Scientist: An arginine on the target, FAD assembly factor SdhE, sits between an isoleucine and a glutamate, facing the heavy chain of our antibody Fv. Residues are numbered sequentially along each chain.

The target is: MTGLILSSAELDPRRRRILFRCWHRGIREMDLILGQFAEAEIAQMDEATLDELERIMSEEDQDLVKYITGASPVPAHLQTPLFERIAACRPDFSPVTLEGLGRSE

The starting antibody is: VH: QVQLVQSGAEVKKPGASVKVSCKASGYTFTDYYIHWVRQAPGQRLEWMGDIYPFLGTTGYNQKFKGRVTITRDTSASTAYMELSSLRSEDTAVYYCARYRDYGLDSWGQGTLVTVSS VL: DIVMTQSPLSLPVTPGEPASISCRSRQSLQDKFGLNFLAWYLQKPGQSPQLLIYKVSNRASGVPDRFSGSGSGTDFTLKISRVEAEDVGVYYCFQTKQLPFTFGGGTKLEIK

Here is the predicted structure of the unmutated complex.
Amino acid sequence: MTGLILSSAELDPRRRRILFRCWHRGIREMDLILGQFAEAEIAQMDEATLDELERIMSEEDQDLVKYITGASPVPAHLQTPLFERIAACRPDFSPVTLEGLGRSE
Amino acid sequence: QVQLVQSGAEVKKPGASVKVSCKASGYTFTDYYIHWVRQAPGQRLEWMGDIYPFLGTTGYNQKFKGRVTITRDTSASTAYMELSSLRSEDTAVYYCARYRDYGLDSWGQGTLVTVSS
Amino acid sequence: DIVMTQSPLSLPVTPGEPASISCRSRQSLQDKFGLNFLAWYLQKPGQSPQLLIYKVSNRASGVPDRFSGSGSGTDFTLKISRVEAEDVGVYYCFQTKQLPFTFGGGTKLEIK
């Protein structure tokens, strides 16, 4: 048995709420970036990292996509290792890639 | 006030292409998806595809098998839908609509495309 | 494609009376967190569609409170508590759970 079953079944209410918000942003590209990142890492995050993730999630999606793509400079409060990891994990946004991705279940 | 204004009606022959424009005003064009939906006479609404104008990324209904191309010009706040290899069954009203908060909350006036020999 | 089936196809209603429209999806519109990706639109005669309800039960801006939505999974309902003359038109459900997004076949509401 892998650890995936245990981590998924045992997430606490705070982590489950954060995952919900990461997957329900309203921009398909931001759902993909934040939802996939959080799903892969949230079980290992300490409280300080969860606080930083929630701070990042409080930004408007329209602004986050501009920061991640480099179209706007990253504001000082988001110049953190966590944000850099999120930005580095962005998927290929080609039409073929997006056409193969529905909303996660 | 959000407004989506579409280009005028078109009459085309089978095999031709049509390109419909959708000019947005009253909001930041690049912040929200534009979806394209068509309605043949007496038929249900049919989703064709969408575009996120900031990135230019698209999603398509596979029914159209690459006949549909959705683009935008961010400097003109305008989205475009091009449908190629037109057939008589492509006769329909074509709508653009803005997607916000899980709904298509603003719609263009519609563009009638008639395909007849 | 997620097939969306509406009933009834035609709904004649006396003004002032309630109306109820059913939408069924062949696959669940619910994600693993319990959110359902279902919206309702009204197309009045000669007009573009307009958003009535998003996320099953949330009324769009300017939509009267006589409109309500409910349901989950594969079964959804739009209700009008007291039908008015301005409610005439075709009602569509629409899913955004997965690509391609799909509409129901429509329900034509008519005044008797």
């Amino acid at each position: 048995m892998t650890g995936l079953i245990l981590s998924s079944a045992e997430l606490d209410p705070r982590r489950r709420r954060i995952l919900f918000r990461c997957w329900h942003r309203g921009i398909r590209e931001m759902d993909l970036i934040l939802g996939q990142f959080a799903e892969a890492e949230i079980a290992q995050m300490d409280e300080a990292t969860l606080d930083e993730l929630e701070r990042i999630m409080s930004e408007e999606d329209q602004d986050l996509v501009k920061y991640i793509t480099g179209a706007s400079p990253v504001p000082a409060h988001l110049q953190t290792p966590l944000f850099e990891r999120i930005a580095a994990c962005r998927p290929d946004f080609s039409p073929v890639t997006l056409e193969g991705l529905g909303r996660s279940e | 006030q959000v407004q989506l204004v579409q280009s005028g009606a078109e009459v085309k022959k089978p095999g031709a292409s049509v390109k419909v424009s959708c000019k947005a005003s009253g909001y930041t064009f690049t912040d929200y998806y534009i979806h394209w939906v068509r309605q043949a006479p007496g038929q249900r609404l049919e989703w064709m595809g969408d575009i996120y104008p900031f990135l230019g990324t698209t999603g398509y209904n596979q029914k159209f098998k690459g006949r549909v191309t959705i683009t935008r010009d961010t400097s003109a706040s305008t989205a475009y839908m091009e449908l190629s290899s037109l057939r008589s069954e492509d006769t329909a009203v074509y709508y653009c609509a803005r997607y916000r908060d899980y709904g298509l909350d603003s719609w263009g006036q519609g563009t009638l495309v008639t395909v007849s020999s | 494609d997620i097939v969306m089936t509406q009933s009834p196809l035609s709904l004649p209603v006396t003004p002032g009376e309630p109306a109820s429209i059913s939408c069924r999806s062949r696959q669940s519109l619910q994600d693993k967190f319990g959110l359902n990706f279902l919206a309702w639109y009204l197309q009045k005669p000669g007009q573009s569609p307009q958003l009535l309800i998003y996320k099953v039960s949330n009324r769009a801006s300017g939509v009267p409170d006589r409109f309500s939505g409910s349901g989950s999974g594969t079964d959804f309902t739009l209700k009008i508590s007291r039908v008015e003359a301005e409610d005439v038109g075709v009602y569509y459900c629409f899913q955004t759970k997965q690509l391609p997004f799909t509409f129901g076949g429509g329900t034509k509401l008519e005044i008797k």

Colleague: That is Arg28, which forms a salt bridge with heavy-chain Asp50. The heavy chain also covers the target's Ile27, Glu29 and Val65, while the light chain meets the helix carrying Phe20 and Trp23. All structures and binding effects here are computed, not measured, and may be mistaken.

Scientist: With the starting design as the baseline, what does heavy-chain Phe54Trp + light-chain Leu99Arg do?

Colleague: Predicted binding is reduced. In CDR-H2, Phe54 rests against the target's Val65, Lys66 and Ala71, while Leu99 in CDR-L3 grazes Arg28. Extra bulk or a positive charge near that arginine could be responsible, but the mutant has no reliable modelled placement to show which.

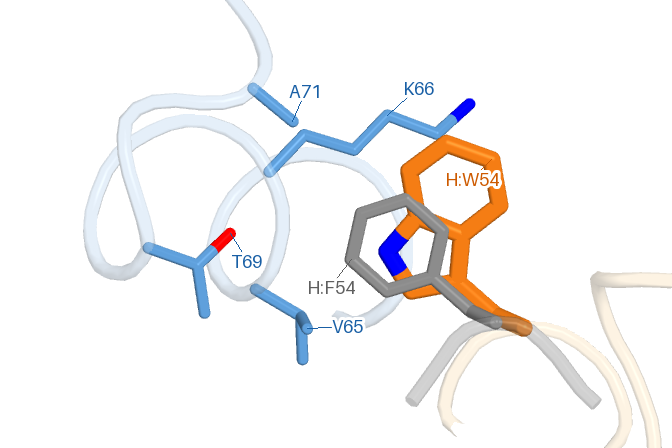
Heavy-chain Phe54Trp near Val65, Lys66 and Ala71, with the old side chain gray, the new one orange and target residues blue. Throughout, dashed lines are the polar contacts of just the one model drawn; some don't hold up in repeat predictions, and the text doesn't count them.

Scientist: And heavy-chain Leu55Pro + Tyr99Ser?

Colleague: Predicted binding is essentially unchanged, so the baseline stays. Proline in CDR-H2 keeps leucine's contact with the target's Val65 but gives up Glu29 and Phe93. Serine in CDR-H3 loses tyrosine's faint touch on Gly26. The contacts don't explain why these losses are tolerated.

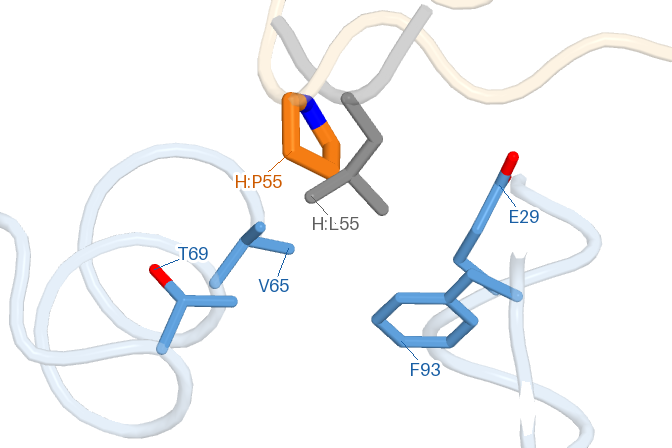
Heavy-chain Leu55Pro with the target's Glu29, Val65 and Phe93.

Scientist: What about heavy-chain Tyr33Val + Tyr52Asp?

Colleague: That mutant is predicted to bind far worse, and its position on the target is uncertain. Tyr33 in CDR-H1 hydrogen-bonds to the target's Glu29 and Arg28 backbone, which valine's side chain cannot do. Tyr52 in CDR-H2 covers Ile27, Glu29 and Val65, so aspartate probably both strips away packing and repels the glutamate.

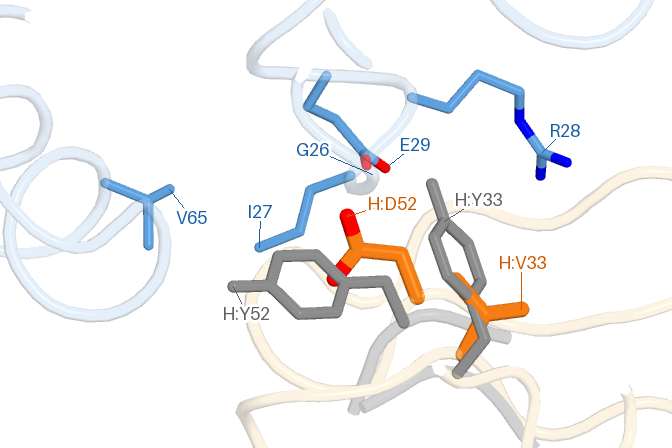
Heavy-chain Tyr33Val + Tyr52Asp, laid onto the earlier design's pose, near the target's Ile27, Arg28, Glu29 and Val65.

Scientist: How does heavy-chain Asp101Leu + Tyr102Ile fare in CDR-H3?

Colleague: It is predicted to improve binding and becomes the baseline. Asp101 has no lasting target contact, and leucine just brushes Gly26. Isoleucine forfeits tyrosine's hydrogen bond to the target's His24 backbone, while light-chain Phe33 gains Ser8 and light-chain Leu35 gains Phe20. Shedding an unpaired charge may help, though neither edit is isolated.

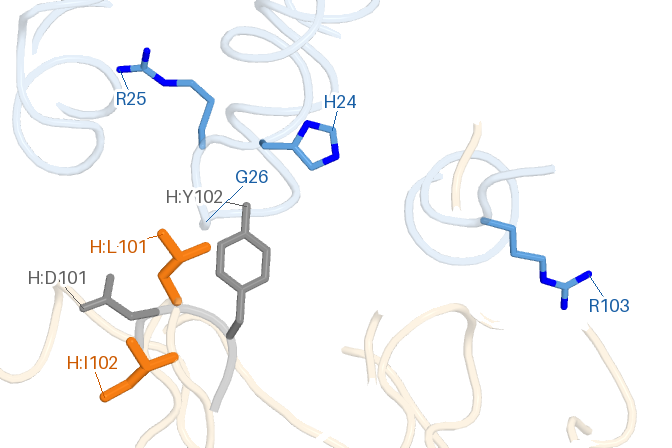
Heavy-chain Asp101Leu + Tyr102Ile beside the target's His24, Arg25 and Gly26.

Scientist: What happens with heavy-chain Tyr33His + Ile102Tyr + light-chain Lys32Arg?

Colleague: Predicted binding is greatly improved, and all three carry forward. The smaller His33 still lies against the target's Ile27 and Arg28 and bonds to Glu29, though it drops the hydrogen bonds to Arg28. Tyr102 regains the His24 backbone bond and leans on Gly26. Arg32 in CDR-L1 preserves lysine's salt bridge with Glu39. The restored tyrosine plausibly contributes, but the credit belongs to the set.

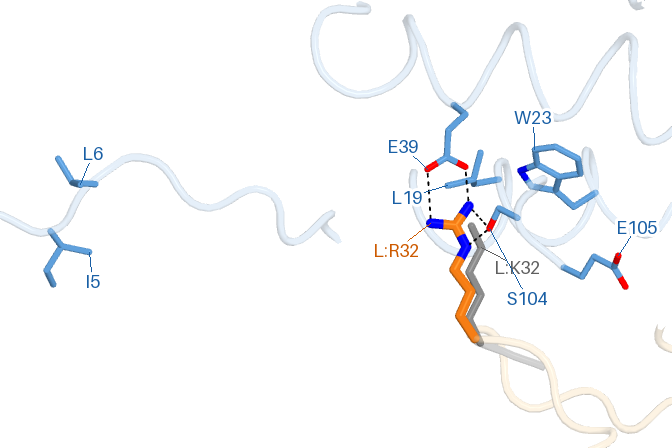
Light-chain Lys32Arg with the target's Trp23, Glu39, Ser104 and Glu105.

Scientist: And light-chain Leu35Pro + Phe37Asp, in CDR-L1?

Colleague: They are expected to reduce affinity sharply, so the baseline stands. Proline keeps leucine's contact with the target's Phe20 but loses His24, which Phe37 also skims. Aspartate gains a salt bridge with Arg103, yet that may not repay the lost nonpolar surface or proline's constraint on the loop.

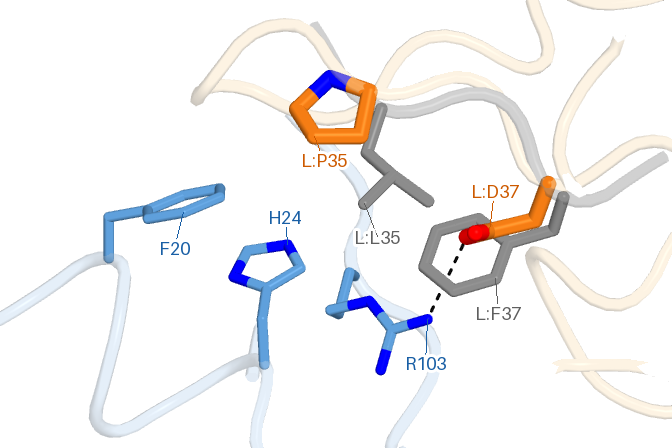
Light-chain Leu35Pro + Phe37Asp facing the target's Phe20, His24 and Arg103.

Scientist: What about heavy-chain His33Tyr + light-chain Phe33Trp?

Colleague: This pair is predicted to weaken binding greatly, and neither edit stays. Tyrosine recovers its hydrogen bonds to the target's Arg28. Tryptophan in CDR-L1 meets the same Leu19, Phe20, Trp23 and His24 as phenylalanine. Elsewhere, heavy-chain Thr57 loses packing with Glu29 and Phe93, and heavy-chain Tyr102 with Gly26, so the larger rings may disturb the wider fit.

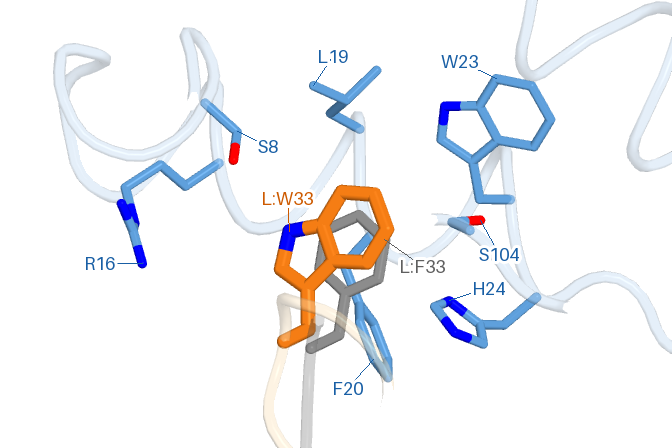
Light-chain Phe33Trp against the target's Leu19, Phe20, Trp23 and His24.

Scientist: How about heavy-chain Tyr102Asn + light-chain Phe33Tyr?

Colleague: It is predicted to bind worse than the baseline. Asparagine loses the hold on the target's His24 backbone and Gly26, perhaps because it is too short. Light-chain Tyr33 keeps phenylalanine's neighbours, but brings a hydroxyl to a largely hydrophobic patch. Either could be the cost.

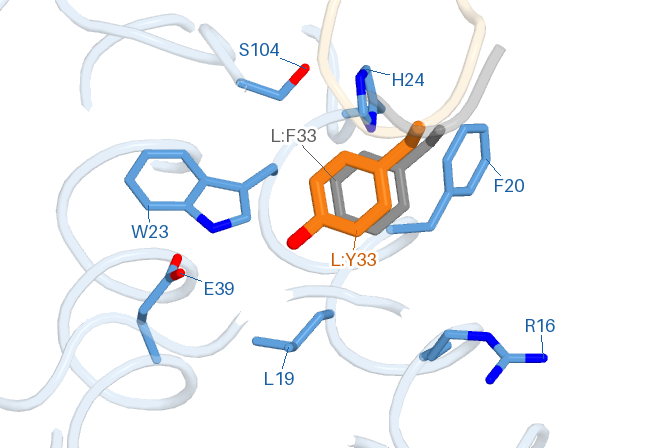
Light-chain Phe33Tyr among the target's Leu19, Phe20, Trp23 and His24.

Scientist: What comes of heavy-chain Asp31Gly + light-chain Asp31Glu?

Colleague: These edits are predicted to impair binding and are dropped. Glycine in CDR-H1 reduces aspartate's contact with the target's Gln62 to a trace. Glutamate in CDR-L1 keeps the His24 hydrogen bond and reaches Arg103. Other contacts appear too, but heavy-chain Tyr102 loses its packing with Gly26. The losses seem to matter more than the gains.

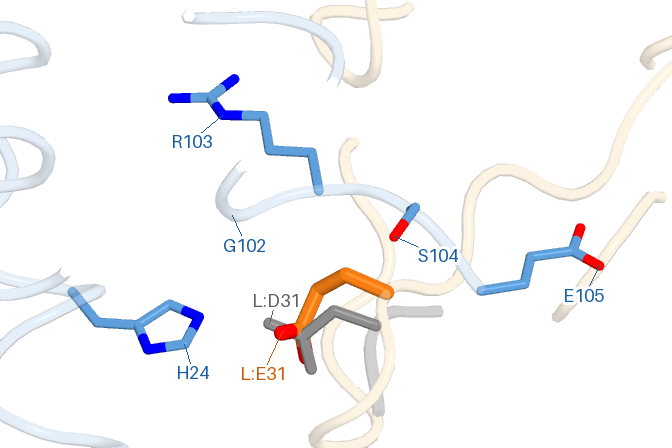
Light-chain Asp31Glu beside the target's His24 and Arg103.

Scientist: And light-chain Leu35Met + Phe101Tyr?

Colleague: They are expected to enhance affinity, giving a new baseline. Methionine touches the target's Phe20 and His24 as leucine does, and its flexibility may suit those rings. Tyr101 in CDR-L3 stays in light contact with Arg28 and now grazes Arg103. Heavy-chain Tyr102 gains a hydrogen bond to the Gly26 backbone, so the benefit may be partly indirect.

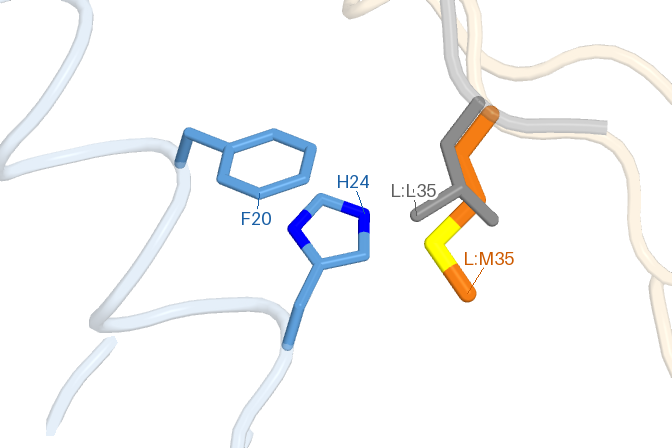
Light-chain Leu35Met next to the target's Phe20 and His24.

Scientist: What does heavy-chain His33Tyr + light-chain Phe37Leu + Leu99Pro do?

Colleague: Predicted binding is strongly reduced, leaving the baseline in place. Leu37 only skims the target's Arg103, where phenylalanine lies against it, and Pro99 gives up leucine's contact with Pro95. Tyr33 again bonds to Arg28, and heavy-chain Thr57 again loses packing with Glu29. Both returns to tyrosine accompany steep drops, which suggests histidine fits better, though other edits cloud each comparison.

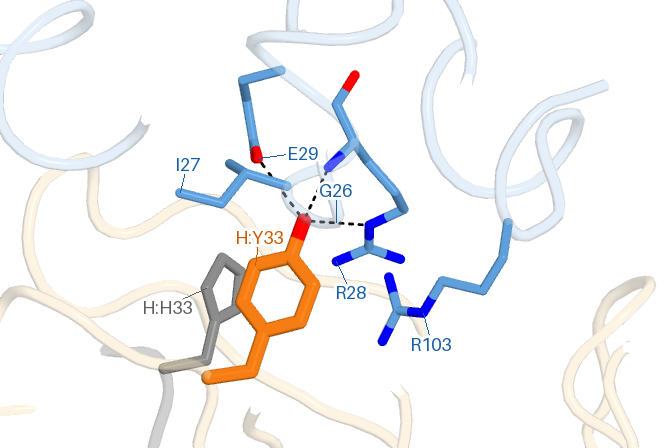
Heavy-chain His33Tyr with the target's Ile27, Arg28 and Glu29.

Scientist: How does heavy-chain Tyr52Phe + Phe54Leu turn out?

Colleague: The pair is predicted to strengthen binding and joins the baseline. Phe52 keeps the target's Ile27 and Glu29 and adds Val65, while Leu54 retains Val65 and Lys66. Nearby, heavy-chain Asp31 regains a salt bridge with Lys66, and heavy-chain Tyr32 meets Gln62. Trimming a hydroxyl and a ring may let CDR-H2 settle more closely on this helix.

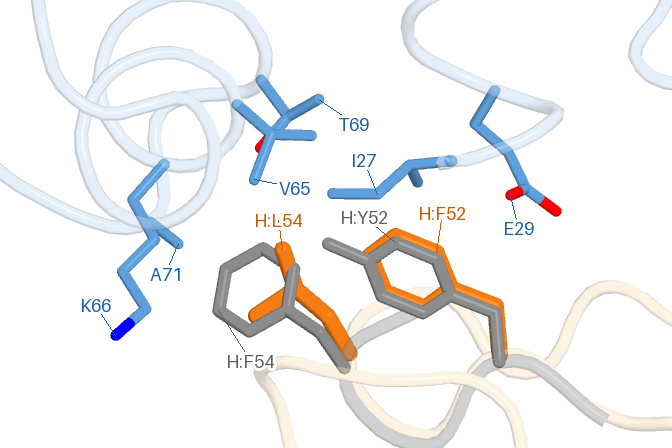
Heavy-chain Tyr52Phe + Phe54Leu near the target's Ile27, Glu29, Val65 and Lys66.

Scientist: What about heavy-chain Leu55Val + Gly59Asn, both in CDR-H2?

Colleague: That mutant is predicted to bind much worse and is set aside. Leucine spans the target's Glu29, Thr69 and Phe93, whereas valine scarcely reaches Thr69. Asn59 adds a side chain near Arg28 and Pro95, and light-chain Tyr101 loses a hydrogen bond it makes to Arg28 in this baseline. Since Pro55 is tolerated in an earlier mutant, lost leucine contacts may not be the whole explanation.

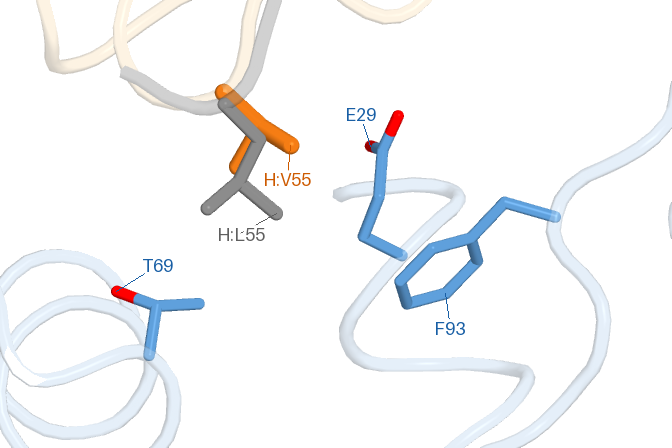
Heavy-chain Leu55Val with the target's Glu29, Thr69 and Phe93.

Scientist: And heavy-chain Phe52Pro + light-chain Tyr101Lys?

Colleague: Predicted binding is greatly reduced, so the baseline holds. Proline touches the target's Arg28 and Glu29 but abandons Ile27 and Val65. Lysine trades the Arg28 hydrogen bond for a salt bridge with Glu105. The antibody shifts on the target and heavy-chain Thr57 loses its Glu29 bond, suggesting that one or both rings help position it.

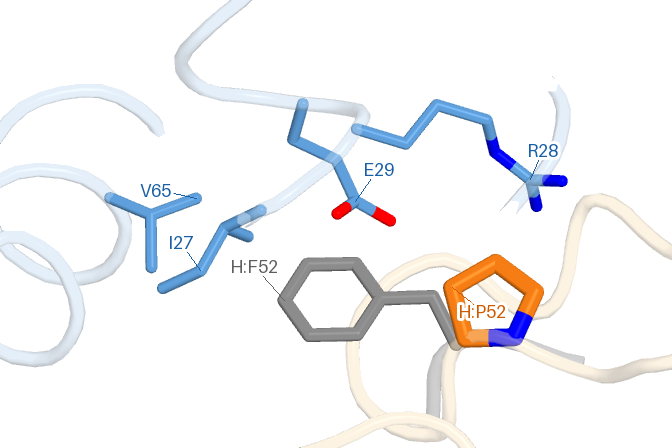
Heavy-chain Phe52Pro beside the target's Ile27, Arg28, Glu29 and Val65.

Scientist: What happens with heavy-chain Tyr102Leu + light-chain Arg32Tyr?

Colleague: They are predicted to impair binding severely and are not kept. Leucine loses the bonds to the target's His24 and Gly26 backbones. In this baseline, Arg32 pairs with Glu39 and engages Leu101, Ser104 and Glu105, whereas tyrosine only rests against Ser8. Isoleucine at heavy-chain 102 appears in an earlier improvement, so the missing positive charge may be a substantial part of the cost.

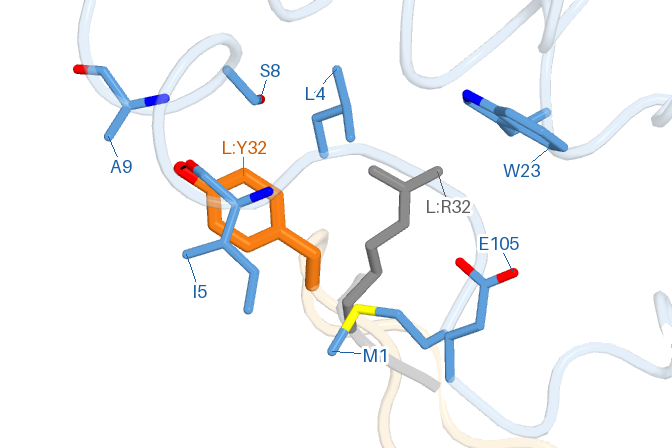
Light-chain Arg32Tyr near the target's Ser8, Trp23 and Glu105.

Scientist: Which design comes out best overall?

Colleague: The one carrying heavy-chain Tyr33His + Tyr52Phe + Phe54Leu + Asp101Leu and light-chain Lys32Arg + Leu35Met + Phe101Tyr. It is predicted to bind far better than the start, with a confidently modelled interface.

Its sequence is: VH: QVQLVQSGAEVKKPGASVKVSCKASGYTFTDYHIHWVRQAPGQRLEWMGDIFPLLGTTGYNQKFKGRVTITRDTSASTAYMELSSLRSEDTAVYYCARYRLYGLDSWGQGTLVTVSS VL: DIVMTQSPLSLPVTPGEPASISCRSRQSLQDRFGMNFLAWYLQKPGQSPQLLIYKVSNRASGVPDRFSGSGSGTDFTLKISRVEAEDVGVYYCFQTKQLPYTFGGGTKLEIK

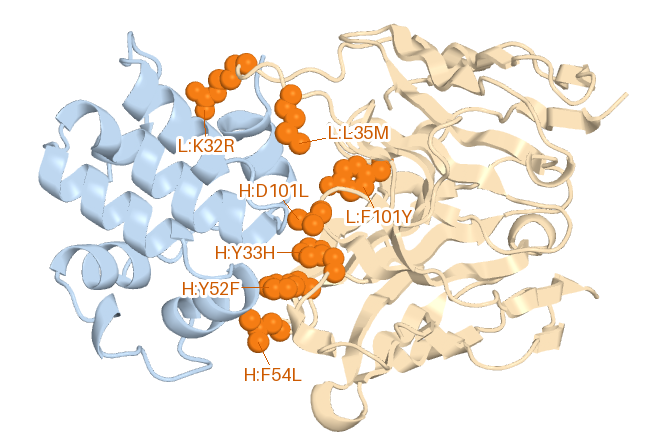
The final complex, with the target pale blue, the antibody pale orange and side chains differing from the start as orange spheres.

Scientist: So what does this target want from a binder?

Colleague: Bearing in mind that the edits come in groups, the predictions favor polar partners for the target's Arg28 and Glu29: heavy-chain Asp50 and light-chain Tyr101 for the arginine, heavy-chain His33 and Thr57 for the glutamate. Around them, they favor hydrophobic heavy-chain Phe52, Leu54 and Leu55, covering Ile27, Val65 and Phe93, with heavy-chain Asp31 by Lys66. Heavy-chain Tyr102 suits the backbone of His24 and Gly26.

On the light chain, they favor positive Arg32 facing the target's Glu39, Phe33 and Met35 over the patch around Phe20, and Phe37 against Arg103. They argue against enlarging the rings at heavy-chain 54 or light-chain 33, putting proline at heavy-chain 52 or light-chain 35, and exchanging aromatic contacts for charges, even when a new salt bridge forms.